Mutating a nanobody against a bifunctional adenosylcobalamin biosynthesis protein

The target, a bifunctional adenosylcobalamin biosynthesis protein from Pseudomonadota: MISVVLGGARSGKSRYAESLVKKSDSGRGENLPGAHVFYVATATAGDGEMTRRIAQHQADRPSHWQLIEEPLYLAEVITQACDHDILLIDCMTLYLTNWLCKKPENNESLIAGWRAERASLLNALKITAARIVIVSNEVGSGIVPLGELSRVFVDEAGWLNQALAELADDVTLVVAGCPMSLKQSGSQQSGAQQREQKKQGPND

The starting nanobody, numbered sequentially along its chain: QVQLQESGGGLVQAGGSLRLSCAASGSSSTPPRHGWYRQAPGKQREFVAISMGRYTNYAGSVKGRFTISRDNAKNTVYLQMNSLEPEDTAVYYCNVFTEDEPYWGQGTQVTVSA

Predicted starting complex, target first:
């Protein structure tokens, strides 16, 4: 089951996403010894302010959640998850920023590299049986505080959010701490059960 | 099908060290995701260490004392246990995932005496 949580800065989107993960964690019954809850942070170690924010958020999360720091290769992390894992990915906006702001390797196009990684990400999300909760900014819906956003960033962020929403079982927009459902699939079944039924489903 | 065999357990005095090994067979390489878990008498199996791609982590009670590692040439995963305490007494299990299926070893006993 894949849930996408959208919102602006300080919208409450991370707290709402954490609530979804907590429900999924408690809803598994007995925790399997080999399964985990992973908080997947896209902040870099070189971001002192973001490193401090990650440490502060870690203090607020349950102690058994495991931190993965992966700024560039989220598809690789998702591919290694198993069907009893829960991944909270926070956030897609920094992930895109990390790609657009990295130093290019010899003759590398950063946009081409980003689009290759995005394709790998979307494929990994299609295949995974893990519970995935994704946090991303809605960039085009309101006031963007601070700094100039390049047109490339805004376009690529919008494209990414549309692709994620297409794959997701649920999409929620959080505004001022209030969640609003934008997409809900399988209203009679969980998203994980719906994806599994699609794999096993019509033998027409 | 992967089969796992743990070894390297035994009796050791507090403050001592042991190195556990987990030999995998039925695979040409060590799976990228593997872990160590332990079960003390009368308790549930608990997490000790995990390695997943570039990520490693440890239970708080063993952090700084235990190190997970692997040798792909020998298709073997390891747990180096230093500064052992009586509370580390348990049966230790290795775990690997291949193609989203978990495989468990039979366990190796570690006993730490005062």
């Amino acid at each position: 089951m894949i849930s996408v949580v959208l919102g602006g800065a300080r919208s409450g989107k991370s707290r709402y996403a954490e609530s979804l993960v907590k429900k999924s964690d408690s809803g598994r019954g007995e925790n399997l010894p080999g399964a985990h809850v992973f908080y997947v942070a896209t902040a870099t170690a070189g971001d002192g302010e973001m490193t401090r924010r990650i440490a502060q958020h870690q203090a607020d999360r349950p102690s058994h959640w495991q931190l993965i720091e992966e700024p560039l290769y989220l598809a690789e992390v998702i591919t290694q998850a198993c069907d009893h894992d829960i991944l909270l990915i926070d956030c897609m906006t920094l992930y895109l920023t990390n790609w657009l702001c990295k130093k290019p390797e010899n003759n590398e196009s950063l946009i081409a590299g980003w689009r290759a990684e995005r394709a790998s990400l979307l494929n990994a999300l299609k295949i995974t049986a893990a519970r995935i909760v994704i946090v991303s900014n809605e960039v085009g819906s309101g006031i963007v505080p601070l700094g100039e956003l390049s047109r490339v960033f805004v376009d690529e962020a919008g494209w990414l959010n549309q692709a994620l929403a297409e794959l997701a079982d649920d999409v929620t927009l959080v505004v001022a701490g209030c969640p609003m459902s934008l997409k809900q699939s399988g209203s009679q079944q969980s998203g994980a059960q719906q994806r599994e039924q699609k794999k096993q489903g019509p033998n027409d | 099908q992967v089969q796992l065999q743990e070894s390297g357990g035994g009796l050791v005095q507090a403050g001592g060290s042991l190195r556990l090994s987990c030999a995998a067979s039925g695979s040409s390489s060590t799976p990228p995701r593997h872990g160590w878990y332990r079960q003390a008498p009368g308790k549930q199996r608990e997490f000790v260490a995990i390695s997943m791609g570039r990520y490693t982590n440890y239970a708080g009670s063993v952090k700084g004392r235990f190190t997970i590692s692997r040798d792909n040439a020998k298709n073997t995963v390891y747990l180096q246990m230093n500064s052992l305490e009586p509370e580390d007494t348990a049966v230790y299990y290795c775990n690997v995932f291949t193609e989203d299926e978990p495989y468990w070893g039979q366990g190796t006993q570690v006993t730490v005496s005062a």

All structures and effects on binding described here were computed with a model, not measured.

The first trial combined R33->K in CDR1 with M52->Y in CDR2. Benchmarked against the starting design, the variant ranked far lower for predicted binding. R33 had formed a salt bridge with target D85 and hydrogen bonds to the backbone of target G34 and Q80, while M52 lay against target F38 and Q80. The variant could not be placed reliably. A rigid tyrosine may have crowded the space that suited methionine, but neither mutation was tested alone.

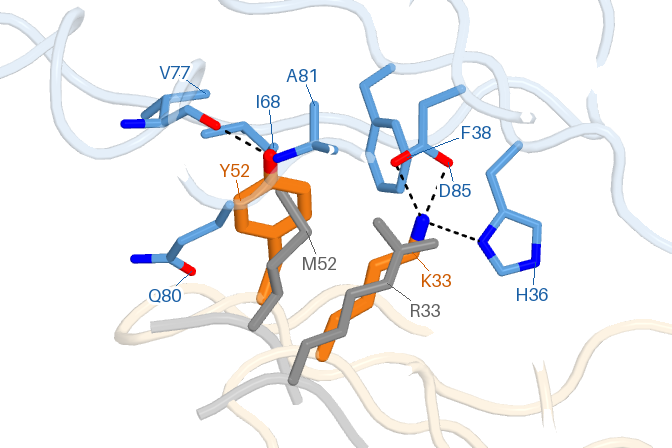
R33->K and M52->Y near target F38, Q80 and D85, with old side chains in gray, new ones in orange and target residues in blue. Each close-up shows one of several predicted models, with close polar atoms joined by dashes; the discussion ignores those that don't recur across predictions.

The second trial paired I50->R in CDR2 with F97->Y in CDR3. Modeling suggested that the binder lost much of its affinity. I50 had grazed target H36, F38 and Q66, and F97 had rested on target G34 and C82. No dependable binding mode emerged. A long, charged arginine plausibly fitted poorly beside the target's aromatic rings, though the tyrosine could have contributed.

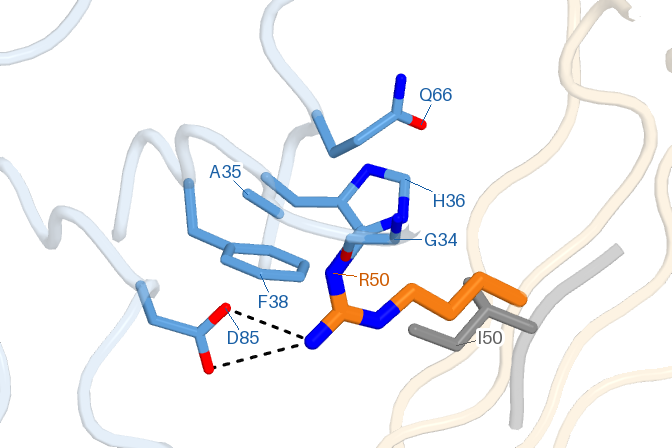
I50->R with target H36, F38 and Q66.

The third trial applied R33->K with Y55->G in CDR2. Predicted binding was enhanced, and this variant became the working design. K33 kept the salt bridge to target D85 and met target F38. Y55 had hydrogen-bonded to target Q66 and L67 and leaned on L67 and I68, whereas G55 bonded through its backbone to target E70. The binder shifted, bringing its I50 against target Q66 and I68 and drawing its Y37 and F47 away from target H36. Removing the ring may have allowed this new seating. Since lysine was tolerated here, M52->Y became the likelier cause of the first result.

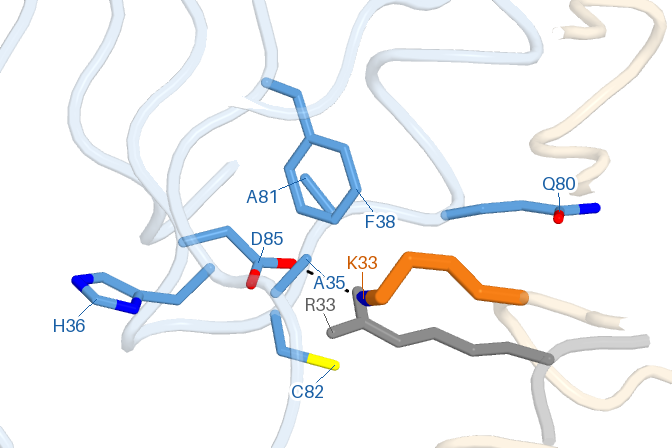
R33->K with target H36, F38, Q80 and D85.

The fourth trial made R54->L in CDR2. The modeled grip on the target loosened sharply. R54 had lain along target Y73 and formed a salt bridge with E76 on a target helix. Leucine cannot pair with a carboxylate, and the complex became uncertain, suggesting that the charge pair helped anchor the loop.

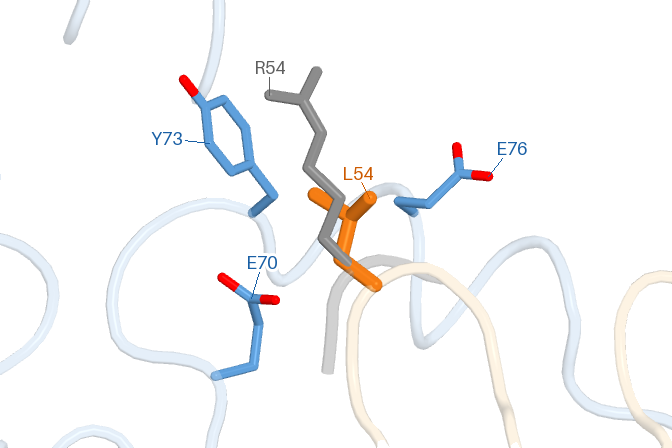
R54->L with target E70, Y73 and E76.

The fifth trial made I50->V. Affinity was estimated to be lower than that of the working design. Both residues touched target Q66 and I68, so the contacts alone did not explain the loss. Valine, one carbon smaller, may have filled the space less snugly.

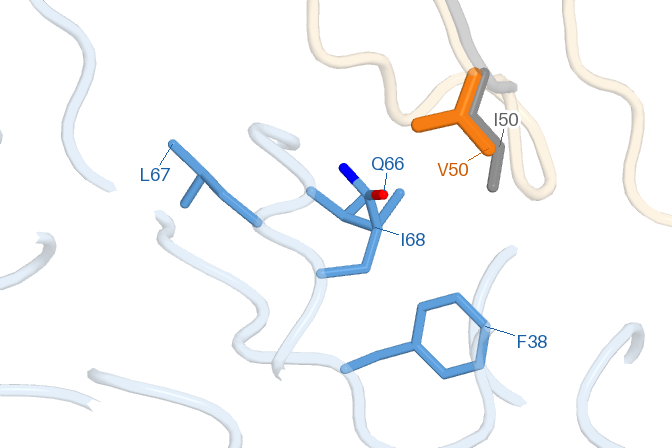
I50->V with target F38, Q66 and I68.

The sixth trial introduced N57->S in CDR2 and F97->K, and the computed affinity fell. S57 kept the hydrogen bond to the backbone of target L67 but lost asparagine's close fit against that residue. F97 had sat on target G34, while K97 only skimmed that loop and C82. Binder I50 also moved from target I68 to F38. Either mutation could have been responsible.

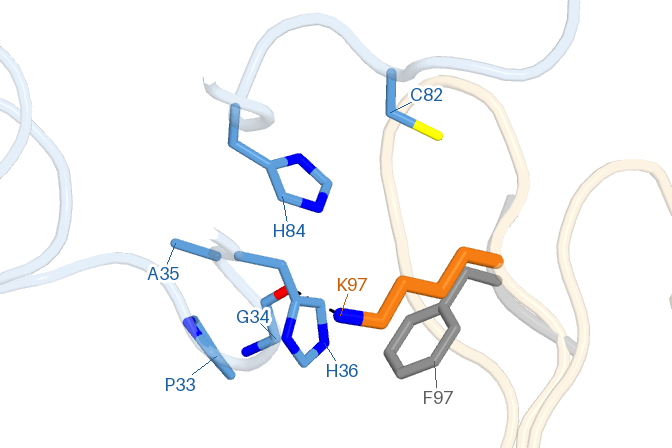
F97->K with target G34, H36 and C82.

The seventh trial joined P32->G in CDR1 with M52->I. Against the working design, the variant ranked higher for predicted binding and replaced it. P32 had rested on target Q80 and C82, and G32 instead made a backbone hydrogen bond to Q80, perhaps helped by glycine's flexibility. I52 kept methionine's contacts with target I68, V77 and Q80, a largely nonpolar pocket, but not those with F38, A81 and L87. Binder F97 and D100 also reached target C82. The gain belonged to the pair.

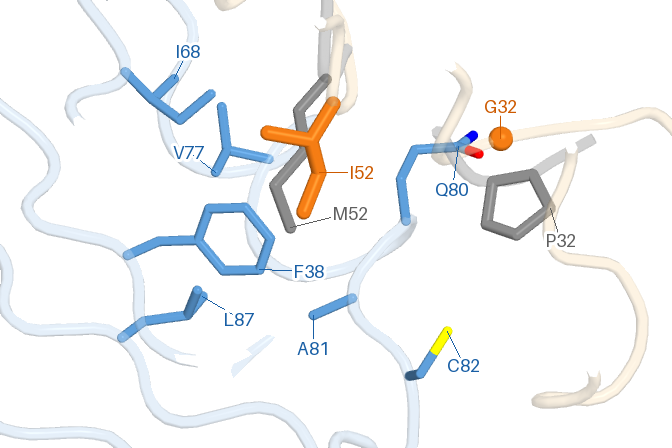
M52->I and P32->G with target F38, I68, V77, Q80 and C82.

The eighth trial made T56->A in CDR2. Modeling suggested that the binder gained affinity, and the mutation was kept. T56 had shared a backbone hydrogen bond with target E69, whereas A56 merely brushed target L67 and I68. Binder G55, N57 and K63 also lost polar links to target E70, L67 and E69. In exchange, binder K33 hydrogen-bonded to target G34 and H36, and binder I50 met H36. The smaller side chain apparently let the binder settle toward H36.

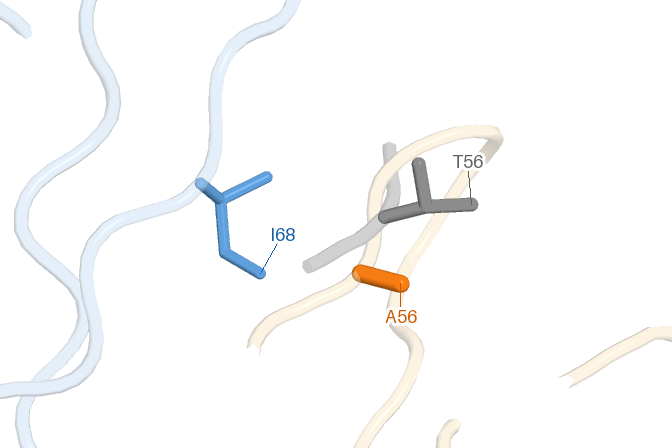
T56->A with target I68.

The ninth trial applied P102->Q in CDR3, and predicted binding was reduced. Proline had made no lasting contact, while glutamine touched target P33 and hydrogen-bonded to the backbone of target G34. However, the binder shifted, regaining links to target E69 and E70 and losing the G34 and H36 contacts that had come with T56->A. A new local bond seemingly cost a more favorable overall seating.

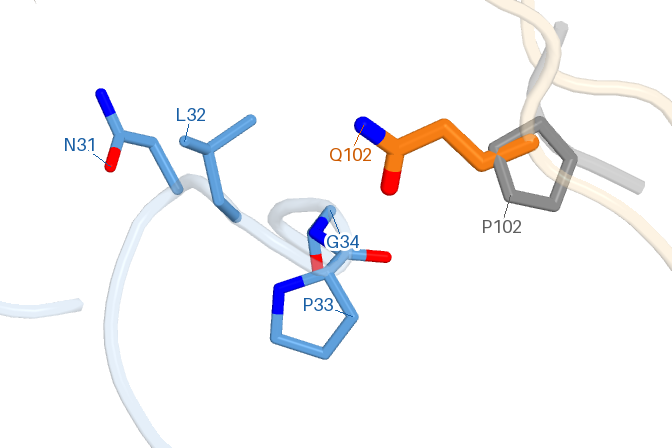
P102->Q with target P33 and G34, the old binder laid onto the new pose.

The tenth trial combined H34->A in CDR1 with F97->K. The modeled grip tightened, and the variant became the working design. Binder position 34 had no stable target contact before or after. K97 stayed against target C82 and now hydrogen-bonded to the backbone of target T79 and A81, where carbonyls suit lysine's amino group. Binder Y37 and F47 returned to target G34 and H36, although binder K33 lost its bond to H36. K97 had lacked these backbone bonds in the sixth trial, so its value probably depended on its surroundings, possibly including A34.

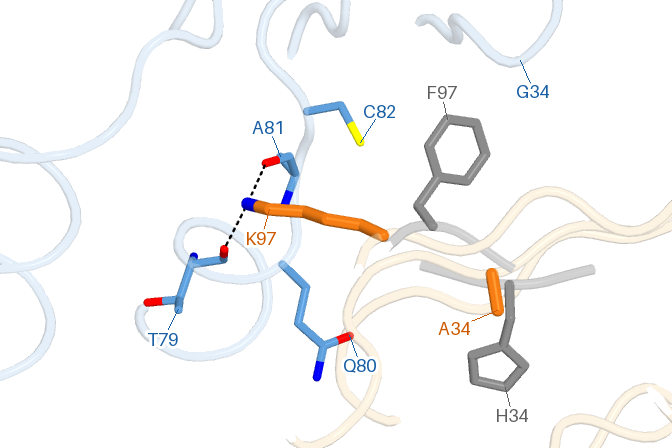
F97->K and H34->A with target T79, A81 and C82.

The eleventh trial paired G53->N with Y58->G, both in CDR2. Affinity was estimated to be far below that of the working design. G53 had made a backbone hydrogen bond to target Q80, and Y58 had only grazed target Q66. The variant had no trustworthy placement. A side chain at 53 may have crowded the target helix, or losing Y58 may have unsettled the loop.

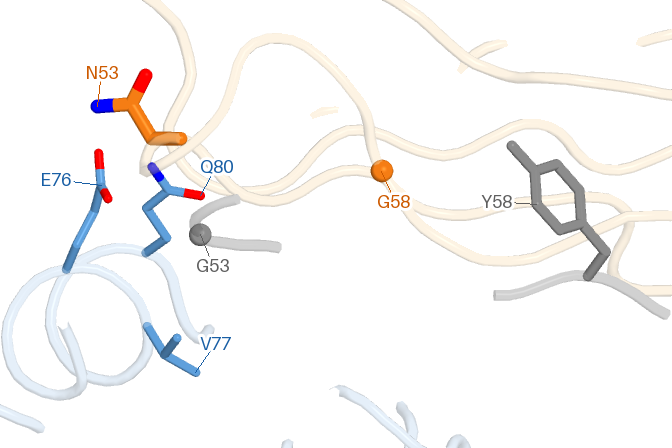
G53->N and Y58->G with target E76, V77 and Q80, the variant laid onto the earlier design's pose.

The twelfth trial introduced I52->H and A56->V, and the computed affinity fell steeply. I52 had nestled among target F38, I68, V77, Q80 and A81, with A56 lightly touching target L67 and I68. The new complex was uncertain. Histidine, like tyrosine earlier, brought a polar ring to a mostly greasy pocket, and valine restored the branching that threonine had carried. Either could have mattered.

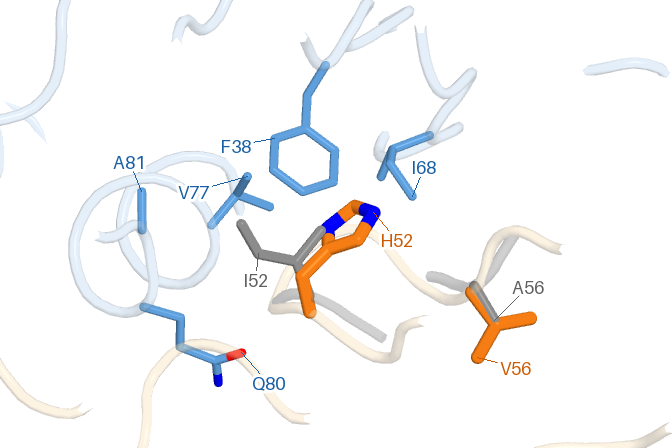
I52->H and A56->V with target F38, I68, V77 and Q80, the variant laid onto the earlier design's pose.

The thirteenth trial made R54->F and G55->T. Compared with the working design, the variant ranked far lower for predicted binding. R54 had engaged target Y73 and E76, and G55 had sat just within reach of target I68. No convincing arrangement was found. Phenylalanine could not supply the salt bridge, consistent with the leucine result, and threonine added bulk where glycine had none.

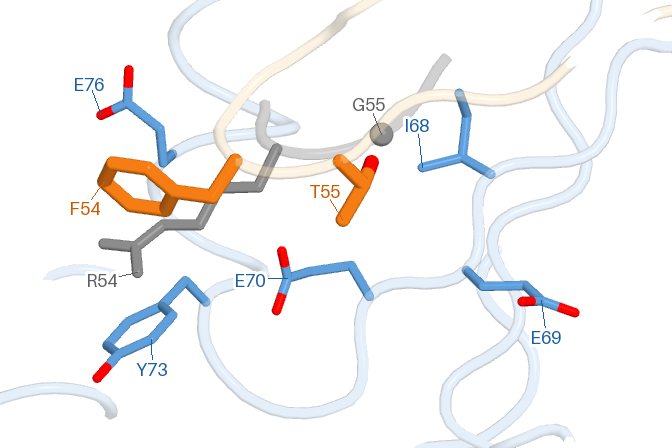
R54->F and G55->T with target I68, Y73 and E76.

The fourteenth trial combined I50->S with R54->N. Modeling suggested a large loss of affinity. I50 had covered target H36, F38 and Q66, and R54 had paired with target E76. The binding mode was left unresolved. Serine offered little nonpolar surface and asparagine lacked arginine's charge and reach, so both anchors may have been weakened.

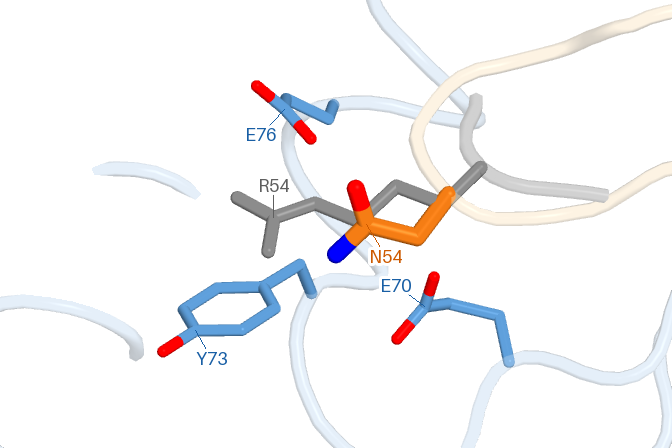
R54->N with target E70, Y73 and E76.

The fifteenth trial applied G55->Y, restoring the starting residue, and predicted binding was greatly reduced. Where glycine had hardly met target I68, tyrosine lay against target L67 and I68 and hydrogen-bonded to the L67 backbone. Yet binder I50 lost target Q66. The contacts did not account for so large a drop, but this single mutation supported a role for Y55->G in the third trial.

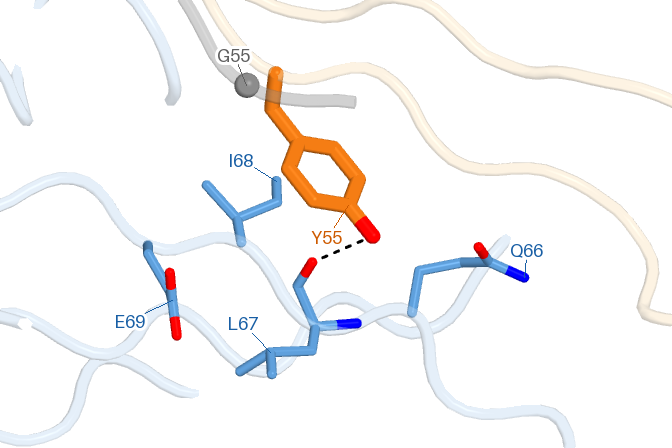
G55->Y with target Q66, L67 and I68.

The sixteenth trial paired K33->A with G53->Q. The modeled grip loosened markedly. K33 had formed the salt bridge to target D85, bonded to target G34 and Q80, and touched F38 and C82, while G53 had bonded to Q80. The variant could not be positioned with confidence. Alanine removed the charge pair and glutamine may have crowded the helix, but their effects could not be separated.

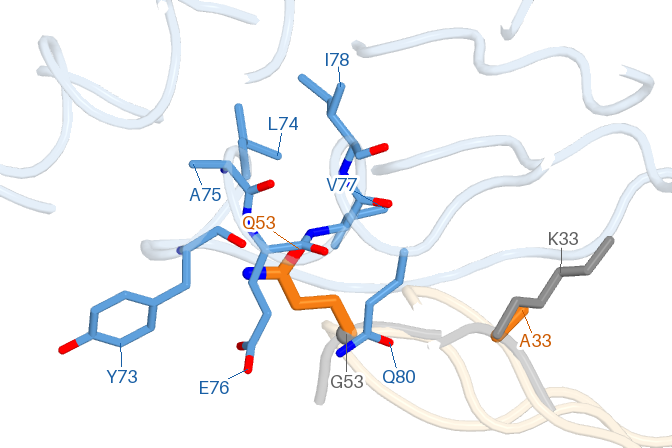
K33->A and G53->Q with target E76, V77 and Q80, the variant laid onto the earlier design's pose.

The seventeenth trial made I50->P and G55->A. Affinity was estimated to be much lower than that of the working design. I50 had lain on target H36, F38 and Q66, with G55 near target I68, and no reliable complex remained. Proline lacks a backbone NH and may have distorted the binder, while even alanine restricts a loop more than glycine does.

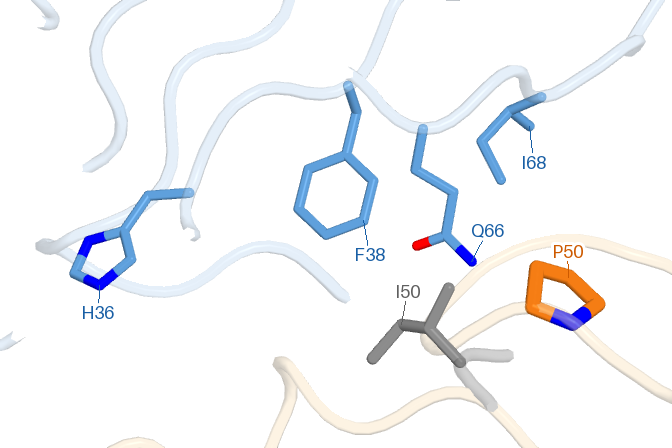
I50->P with target H36, F38, Q66 and I68.

The eighteenth trial introduced K33->E, and the computed affinity fell sharply. E33 still touched target F38, but it set a negative charge beside target D85 in place of the salt bridge. The binder shifted, gaining links from its R54 and G55 to target E76 and E70 while its Y37 and F47 lost target H36. Charge repulsion was the likely cause.

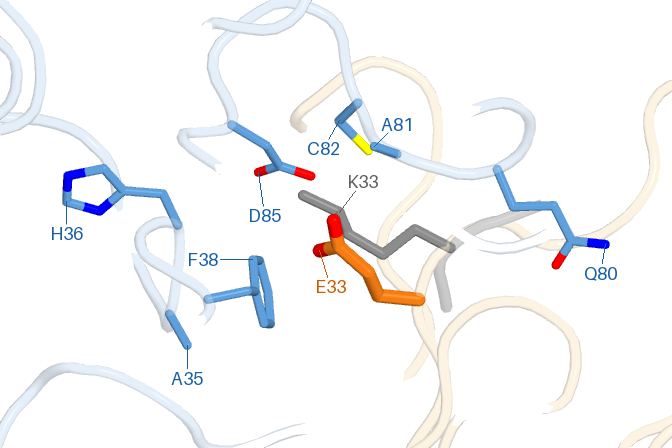
K33->E with target H36, F38 and D85.

The best design was the one from the tenth trial, predicted to bind far better than the start and with a confidently modeled interface. It carried P32->G, R33->K, H34->A, M52->I, Y55->G, T56->A and F97->K.

Its sequence: QVQLQESGGGLVQAGGSLRLSCAASGSSSTPGKAGWYRQAPGKQREFVAISIGRGANYAGSVKGRFTISRDNAKNTVYLQMNSLEPEDTAVYYCNVKTEDEPYWGQGTQVTVSA

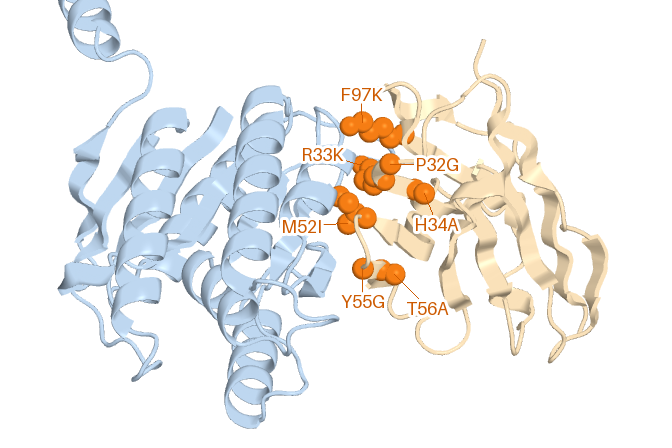
The final complex, with the target in pale blue, the binder in pale orange and side chains that differ from the start as orange spheres.

For this target, the predictions favored two positive anchors on the binder, K33 facing target D85 and R54 facing target E76 and Y73. Between them they favored aliphatic side chains, with I50 on target H36, F38 and Q66, and I52 in the pocket formed by target F38, I68, V77, Q80 and A81. They also favored a compact CDR2, with glycine at 53 and 55 and alanine at 56. Binder N57 bonded to target Q66 and L67, K97 reached the backbone of target T79 and A81 in the right setting, and framework Y37, F47 and W104 supported the edge around target P33, G34 and H36.

The predictions disfavored a negative charge at binder position 33, an uncharged residue at 54, a smaller side chain at 50, tyrosine at 55 and glutamine at 102. On the weaker evidence of paired mutations, polar rings at 52 and any side chain at 53 were also best avoided. Added contacts were no guarantee of better predicted binding, particularly when they came at the expense of those around target G34 and H36.